# Mutating an antibody Fv against a DUF1232 protein

The target was a DUF1232 domain-containing protein from Alphaproteobacteria, possibly represented here by a single domain.

Target sequence: MTNPSTPTLKVEFELSESDLAFFRDRLDKAREDRADLDESRITAGVADMISKALASNPPEFVRSRLGQLGPLIGMLDDADWKLEGEDRERVLNALAYFSDPEDLIPDATPGIGYVDDAIMIELVAGGLAPELEAYADFVAHREDLKTPEATEMPPLEDVRKVMQNRMRRRRGRAKAGGSWGHSTGSVHHYF

The modelled site was mostly helical, taking in target residues from A44 to A55 and from R63 to I73, together with P101 and E102. The loop residues L104, P106 and Y114 completed it.

The binder was an antibody Fv, which started as: VH: QVQLLQSGAELVRPGASVTLSCKASGYTFTGHAIHWVKQTPVRGLDWIGAFVPIASLSASNQKVKGRAILTADKSSSTAYMELRSLTSEDSAVYYCTRARGGTELDVWGTGTTVTVSS VL: DVLMTQTPLSLPVSLGGQASISCRSSQSLLYNNTYDLLEWYLQKPGQSPKLLIYKVSNRASGVPDRFSGSGSGTDFTLKISRVETEDLGVYYCFQSRQLPYTFGGGTKLEIK

Structure prediction before any mutation:
Amino acid sequence: MTNPSTPTLKVEFELSESDLAFFRDRLDKAREDRADLDESRITAGVADMISKALASNPPEFVRSRLGQLGPLIGMLDDADWKLEGEDRERVLNALAYFSDPEDLIPDATPGIGYVDDAIMIELVAGGLAPELEAYADFVAHREDLKTPEATEMPPLEDVRKVMQNRMRRRRGRAKAGGSWGHSTGSVHHYF
Amino acid sequence: QVQLLQSGAELVRPGASVTLSCKASGYTFTGHAIHWVKQTPVRGLDWIGAFVPIASLSASNQKVKGRAILTADKSSSTAYMELRSLTSEDSAVYYCTRARGGTELDVWGTGTTVTVSS
Amino acid sequence: DVLMTQTPLSLPVSLGGQASISCRSSQSLLYNNTYDLLEWYLQKPGQSPKLLIYKVSNRASGVPDRFSGSGSGTDFTLKISRVETEDLGVYYCFQSRQLPYTFGGGTKLEIK
Repeated sequence: MTNPSTPTLKVEFELSESDLAFFRDRLDKAREDRADLDESRITAGVADMISKALASNPPEFVRSRLGQLGPLIGMLDDADWKLEGEDRERVLNALAYFSDPEDLIPDATPGIGYVDDAIMIELVAGGLAPELEAYADFVAHREDLKTPEATEMPPLEDVRKVMQNRMRRRRGRAKAGGSWGHSTGSVHHYF
Repeated sequence: QVQLLQSGAELVRPGASVTLSCKASGYTFTGHAIHWVKQTPVRGLDWIGAFVPIASLSASNQKVKGRAILTADKSSSTAYMELRSLTSEDSAVYYCTRARGGTELDVWGTGTTVTVSS
Repeated sequence: DVLMTQTPLSLPVSLGGQASISCRSSQSLLYNNTYDLLEWYLQKPGQSPKLLIYKVSNRASGVPDRFSGSGSGTDFTLKISRVETEDLGVYYCFQSRQLPYTFGGGTKLEIK
């Protein structure tokens, strides 16, 4: 058997129940602290956190996770998406952890110091999967409307309503532990 | 050869808007934030804001909140700053600059002079 | 906002002499108990600013070792030994610990 090509390093984590409780507690603290912050400070704080994380020149798997915060901010700022009410608060609560460096998990090791925050991003994105999926589909439809072939496509406002209703239905099934059978309800509870 | 090529001088009227461009070359555009810095003789250097391409996010100085819109076009590796509702106090040289890892501004553009005159 | 106060505002020196520039911040620049987020920039006449020092004491690529930075918390110093004509210009300290990021007012290094 020939040697495989130069492989990338693959790293797997197992998170114990105490590890998950640790991350949940950090999210709860950030949610409580959020009551004192307006939306613009949350979004600016997330941008500041990402900038500082990049200063450590982190591995690509960390860099790609930092990028996943973009769509969450995008849906808050998107005037066509018109995210409001409880739907908006869920996204703001999820972002609160990343917006204040005093809430971040300290790490003295340069280059890998944001691995715990990358884990947190995965947990947050998982808890907001219905929101992220609906918004991605909405954005794709909006781009398709810009093409010459768009004359028979549904209006953007109708698609927004459909996608947000779908988002809410999927969110409700995830809380109930529905047909998927794999949800960790505690992550969804915190959002 | 990391370079930031800025757009040319702008002469604009009060109340108008201007969009400044900053074309990056010689590095992976999405790997670094782009910052904007204002310079006047009186106040020296003032940080305006930053755009973080990997997440399509920006942060800006509260002094320009709502007037400065920071964006980028990843396909052309170009960052933009639109500054709205201009007054004479916006007359300045505006630099774009690259952050090496996030906040260390290691490469600077040559600057764009904006003159706001009635 | 974090106020950055530089002294002196103007610093005449002899060629080959030593220069020392002070920067004080109104709040600690220590980030996450790891390092202080303070930088020094030089702007020569007619040029864009250039990074000299980051994280208090690390020289940027190509910066001679006659430039050294020190300090912690709220008090920081840039020292230049054996000043050369190419060192002349305006020096700025900069903090990126807290939004909005802020520059000091500048120190003009000039020949006596």

Numbering runs sequentially along each chain and follows no antibody scheme. All structures were computed, and every verdict on binding came from a prediction about the interface, with nothing measured. Each step applied mutations to the incumbent, the best design up to that point.

## Step 1: heavy G31D + I54V

Heavy G31D + I54V improved predicted binding. In CDR-H1, the glycine had only grazed target L54 and R63, whereas aspartate formed a salt bridge with the positively charged R63. In CDR-H2, isoleucine had rested against target R63, and the shorter valine lay against target L54 instead. The charge pair was a plausible source of the gain, although the mutations were not tested separately. Both were carried forward.

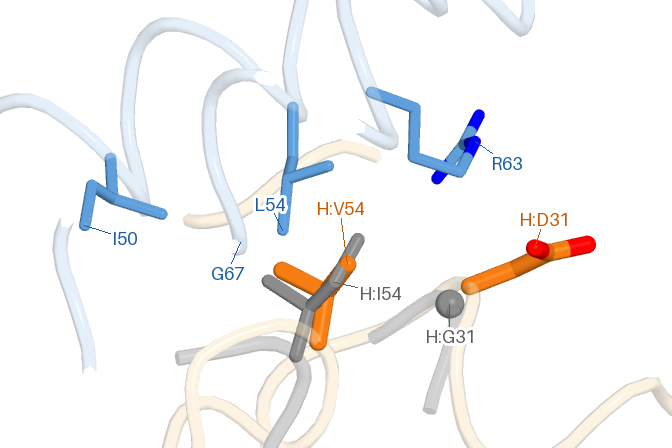
Heavy G31D + I54V near target I50, L54, R63 and G67, with old side chains gray, new ones orange and target residues blue. Throughout, dashed lines are the polar contacts of just the one model drawn; the discussion ignores those that don't recur across predictions.

## Step 2: heavy G101I + T103S

With heavy G101I + T103S, predicted affinity decreased sharply. In the incumbent's CDR-H3, the glycine brushed target A55 and the threonine lay against target K52. The variant could not be placed reliably. A branched isoleucine may have crowded the loop, or serine may have missed the packing supplied by threonine's methyl group.

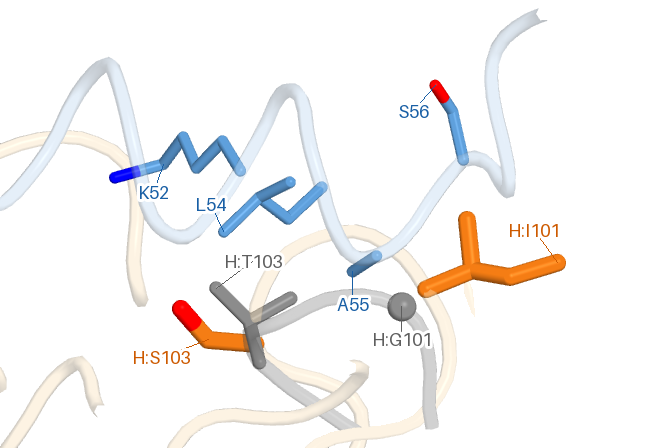
Heavy G101I + T103S beside target K52, L54, A55 and S56.

## Step 3: heavy R100K + light Y101P

The calculation disfavored heavy R100K + light Y101P. Heavy R100, in CDR-H3, had made no persistent target contact. Light Y101, in CDR-L3, had hydrogen-bonded to target D48 and K52 while packing against D48. No dependable structure emerged, but proline lacks tyrosine's hydroxyl and restricts the backbone, making it a reasonable suspect.

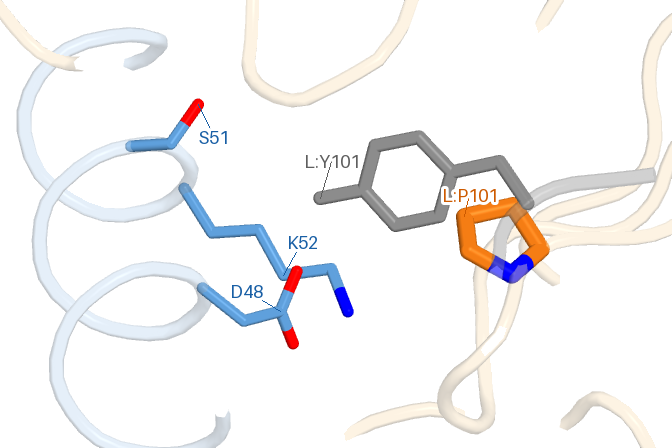
Light Y101P with target D48, S51 and K52.

## Step 4: heavy G102L

Predicted binding was reduced by heavy G102L. This CDR-H3 glycine had lightly touched target S51 and A55, and the leucine variant's position on the target was uncertain. The loop may have needed glycine's small size or its backbone freedom.

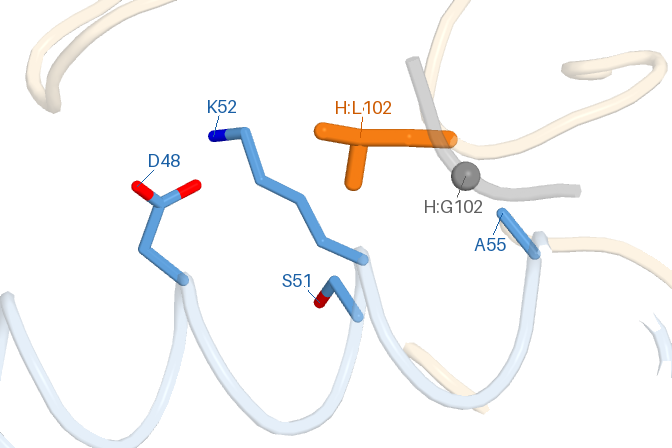
Heavy G102L near target D48, S51, K52 and A55.

## Step 5: heavy D31Y + G102L

Heavy D31Y + G102L was strongly disfavored by the calculation, which found no convincing arrangement of the complex. Tyrosine removed the charge that had paired with target R63, while leucine again replaced the glycine near target S51 and A55. The drop exceeded that for heavy G102L alone, suggesting that the aspartate was useful.

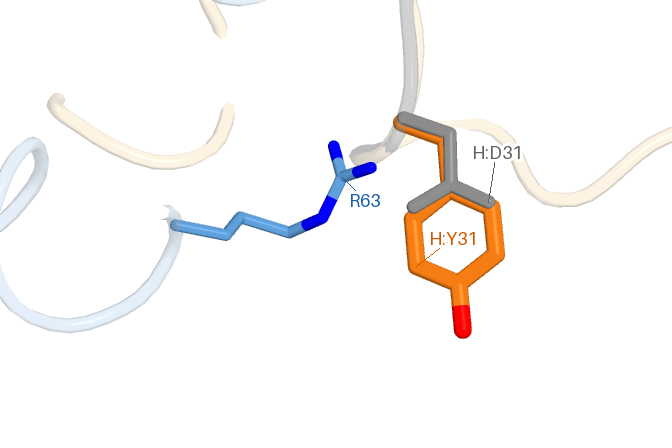
Heavy D31Y beside target R63, with the variant laid onto the earlier design's pose.

## Step 6: heavy V52L + light Y101H

Heavy V52L + light Y101H greatly reduced predicted binding. The CDR-H2 valine had packed against target I50, and the tyrosine had hydrogen-bonded to target D48 and K52. Leucine added bulk and histidine shortened the polar reach, but without a trustworthy model the contacts could not explain the loss or assign it to either mutation.

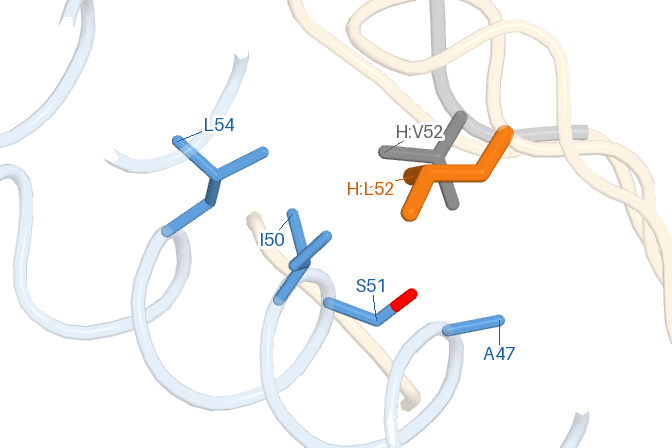
Heavy V52L with target A47, I50, S51 and L54.

## Step 7: heavy T30Y + light N32L

After heavy T30Y + light N32L, predicted binding was essentially unchanged. The CDR-H1 threonine had skimmed target R63, and tyrosine found no lasting partner. In CDR-L1, asparagine's packing against target P106 gave way to leucine's against target L104. Light Y101 also lost its hydrogen bond to target K52. These shifts may have been minor or may have cancelled out, and the incumbent stayed.

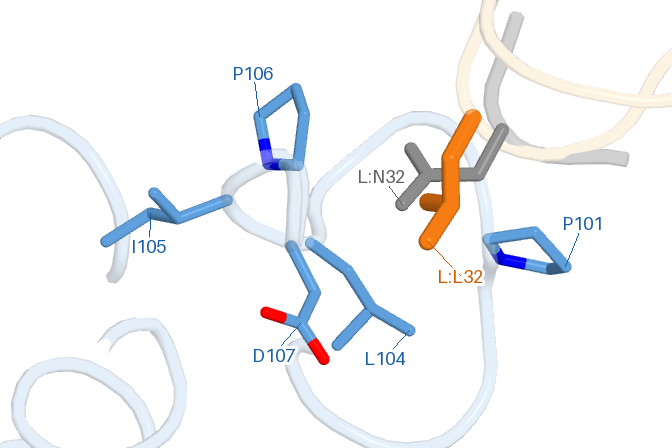
Light N32L near target P101, L104 and P106.

## Step 8: heavy R100I + light N32W

Heavy R100I + light N32W decreased predicted affinity. The arginine had no regular partner on the target, while the asparagine had sat against target P106. The variant's contacts were too uncertain to read. Tryptophan might have been too bulky beside that target loop, or losing arginine might have altered CDR-H3 indirectly.

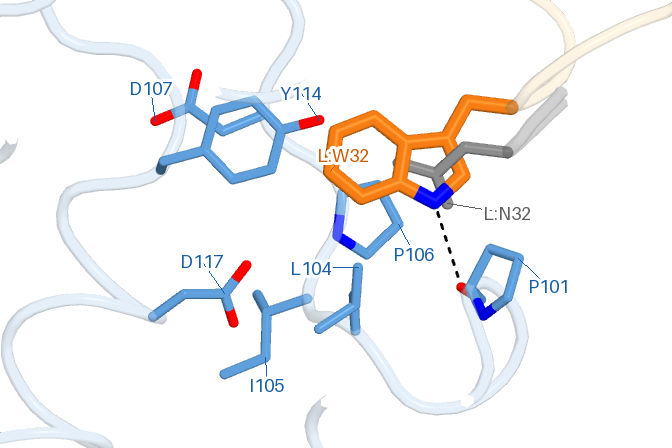
Light N32W with target P101, L104, P106 and Y114 among the surrounding residues.

## Step 9: heavy G101A

Heavy G101A was disfavored by the calculation. Alanine packed against target A55, which glycine had only brushed, so closer contact did not bring a better result. Even a methyl group may have disturbed the preferred shape of CDR-H3, an inference that also fitted the isoleucine in step 2.

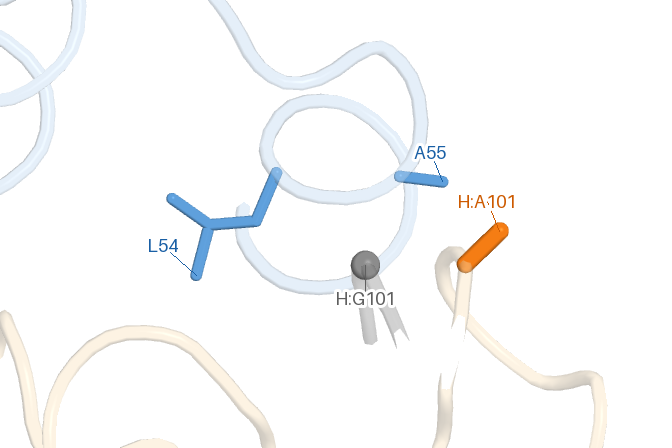
Heavy G101A beside target L54 and A55.

## Step 10: heavy V54I + light Y101H

Heavy V54I + light Y101H left predicted binding about the same. Isoleucine kept valine's contact with target L54 and also reached target R63. Histidine preserved the hydrogen bond to target D48, but lost the packing there and the bond to target K52. Histidine was thus tolerated in this pairing, perhaps offset by the isoleucine. Neither mutation was kept.

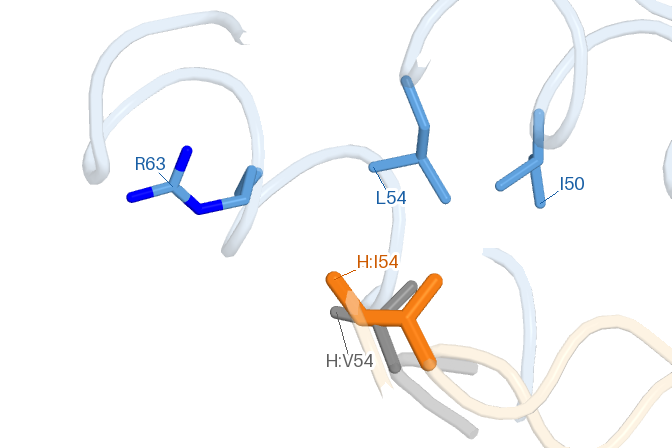
Heavy V54I with target I50, L54 and R63.

## Step 11: light Q98G + L99Y

With light Q98G + L99Y, predicted affinity increased. In CDR-L3, glutamine had made no consistent contact, while glycine came just within reach of target D48 and K52. Tyrosine retained leucine's packing against target A44 and D48 and extended it to A47, so its broad ring probably covered the helix better. Although light N32 lost its packing against target P106, this variant became the incumbent.

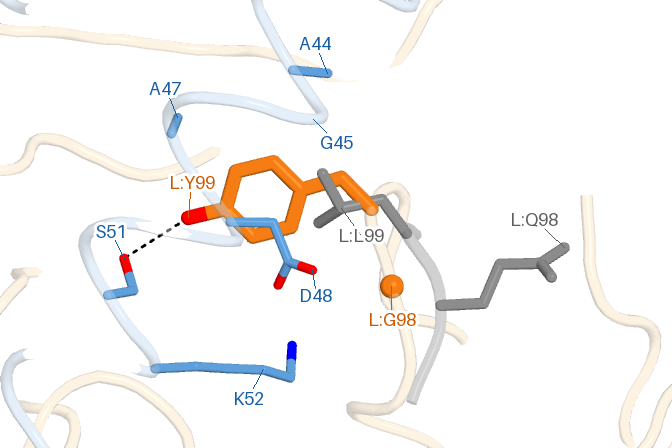
Light Q98G + L99Y near target A44, A47, D48, S51 and K52.

## Step 12: heavy V52L

On its own, heavy V52L improved predicted binding and was carried forward. Valine had packed only against target I50, whereas the longer leucine also reached A47 and S51, apparently filling space along the helix. Heavy V54 gained contact with target R63, and heavy A59 lost its packing against target A44.

The same mutation had been part of the large loss in step 6. Its effect therefore seemed to depend on the accompanying residues, since CDR-L3 differed between the two designs.

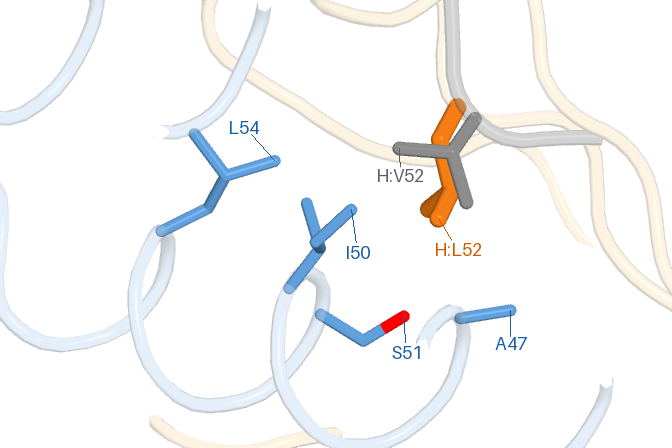
Heavy V52L beside target A47, I50, S51 and L54.

## Step 13: light Y99L

The reversion light Y99L reduced predicted binding. In the incumbent, tyrosine packed against target A44, A47 and D48, and by now also hydrogen-bonded to target S51. Leucine kept only the A44 and D48 contacts. Because light G98 stayed in place, this step isolated the value of the tyrosine, which probably came from its ring and hydroxyl.

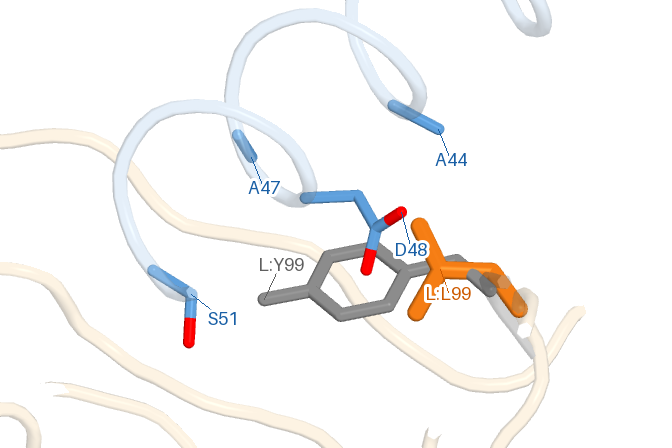
Light Y99L with target A44, A47, D48 and S51.

## Step 14: heavy A99D + light N32G

For heavy A99D + light N32G, predicted affinity decreased steeply. The CDR-H3 alanine had no stable target contact, and the asparagine only grazed target P101, L104 and P106. Those contacts did not account for so large a loss, and the variant gave no reliable complex. A charge at the base of CDR-H3, or a looser CDR-L1, may have disrupted the binder's own shape.

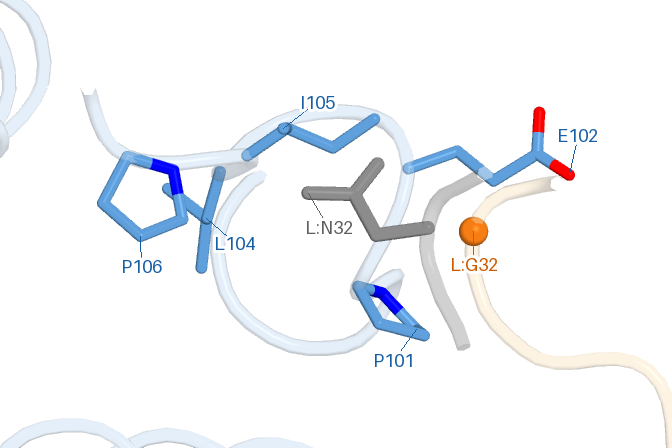
Light N32G near target P101, E102, L104 and P106.

## Step 15: heavy G101N + light N32G

Heavy G101N + light N32G reduced predicted binding. The new heavy-chain asparagine touched target A55 as faintly as glycine had, while light position 32 lost its glancing contacts. Elsewhere, heavy D31 lost its salt bridge to target R63, heavy V54 its packing against that arginine, and light Y99 its hydrogen bond to target S51. This suggested a shift in how the Fv sat, though neither mutation could be singled out.

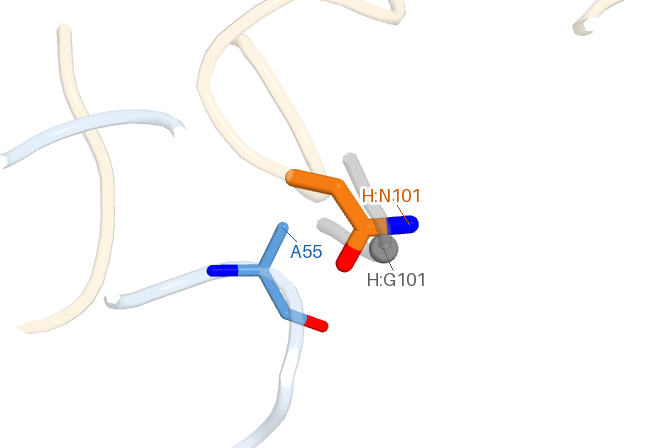
Heavy G101N beside target A55.

## Step 16: heavy G102L

Applied to the updated incumbent, heavy G102L was strongly disfavored by the calculation. Where glycine had skimmed target S51 and A55, leucine pressed against K52 and A55, and heavy Q62 gained a hydrogen bond to target S40. However, target R63 lost its salt bridge with heavy D31 and its packing with heavy V54, and heavy L52 no longer packed against target A47. The added bulk probably displaced the other heavy-chain loops.

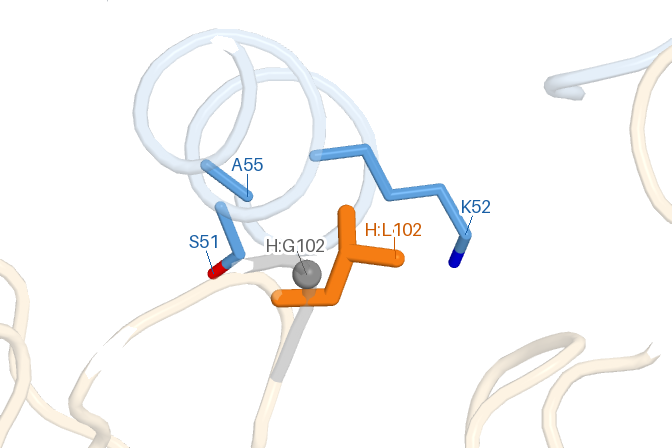
Heavy G102L with target S51, K52 and A55.

## The resulting design

The best design was the incumbent from step 12, carrying heavy G31D + V52L + I54V and light Q98G + L99Y. Its predicted binding was greatly improved over the start, and its interface was modelled with moderate confidence.

Final sequence: VH: QVQLLQSGAELVRPGASVTLSCKASGYTFTDHAIHWVKQTPVRGLDWIGAFLPVASLSASNQKVKGRAILTADKSSSTAYMELRSLTSEDSAVYYCTRARGGTELDVWGTGTTVTVSS VL: DVLMTQTPLSLPVSLGGQASISCRSSQSLLYNNTYDLLEWYLQKPGQSPKLLIYKVSNRASGVPDRFSGSGSGTDFTLKISRVETEDLGVYYCFQSRGYPYTFGGGTKLEIK

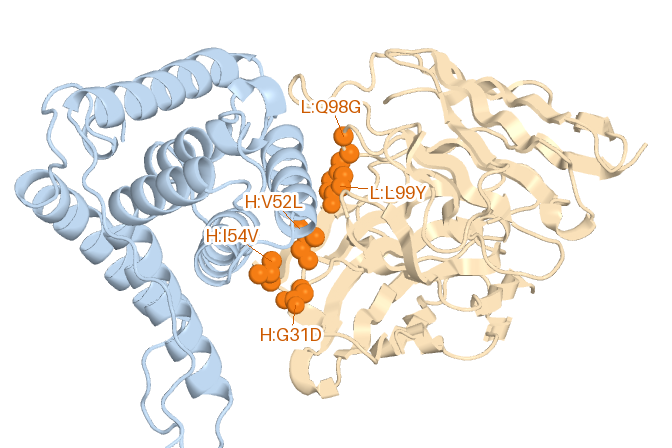
The whole final complex, with the target pale blue, the binder pale orange and side chains that differ from the start as orange spheres.

## What this target wants from a binder

The predictions favored close coverage of the target helix from A44 to A55. The clearest evidence supported leucine at heavy 52, against target A47, I50 and S51, and tyrosine at light 99, which combined broad packing with a hydrogen bond to target S51. Around target R63, they favored an acidic side chain at heavy 31 alongside an aliphatic one at heavy 54.

Target D48 and K52 were met by hydrogen bonds from light Y101, and K52 was further enclosed by heavy T103, light Y31 and L37, and the backbone of light S96 and R97. Light R97 also paired with target E102, heavy A55 lay against target G67, and heavy L57 covered target A47 and I73. None of these binder positions was tested alone.

The calculation favored keeping glycine at heavy 101 and 102, where every variant with a larger side chain fared worse, even when it added local packing. Proline at light 101, tryptophan at light 32, aspartate at heavy 99 and replacements of heavy R100 also looked worth avoiding, though each was tried only in a pair. Overall, the predictions rewarded extra packing along the helix when the salt bridge to target R63 and the hydrogen bonds to target D48 and K52 stayed intact.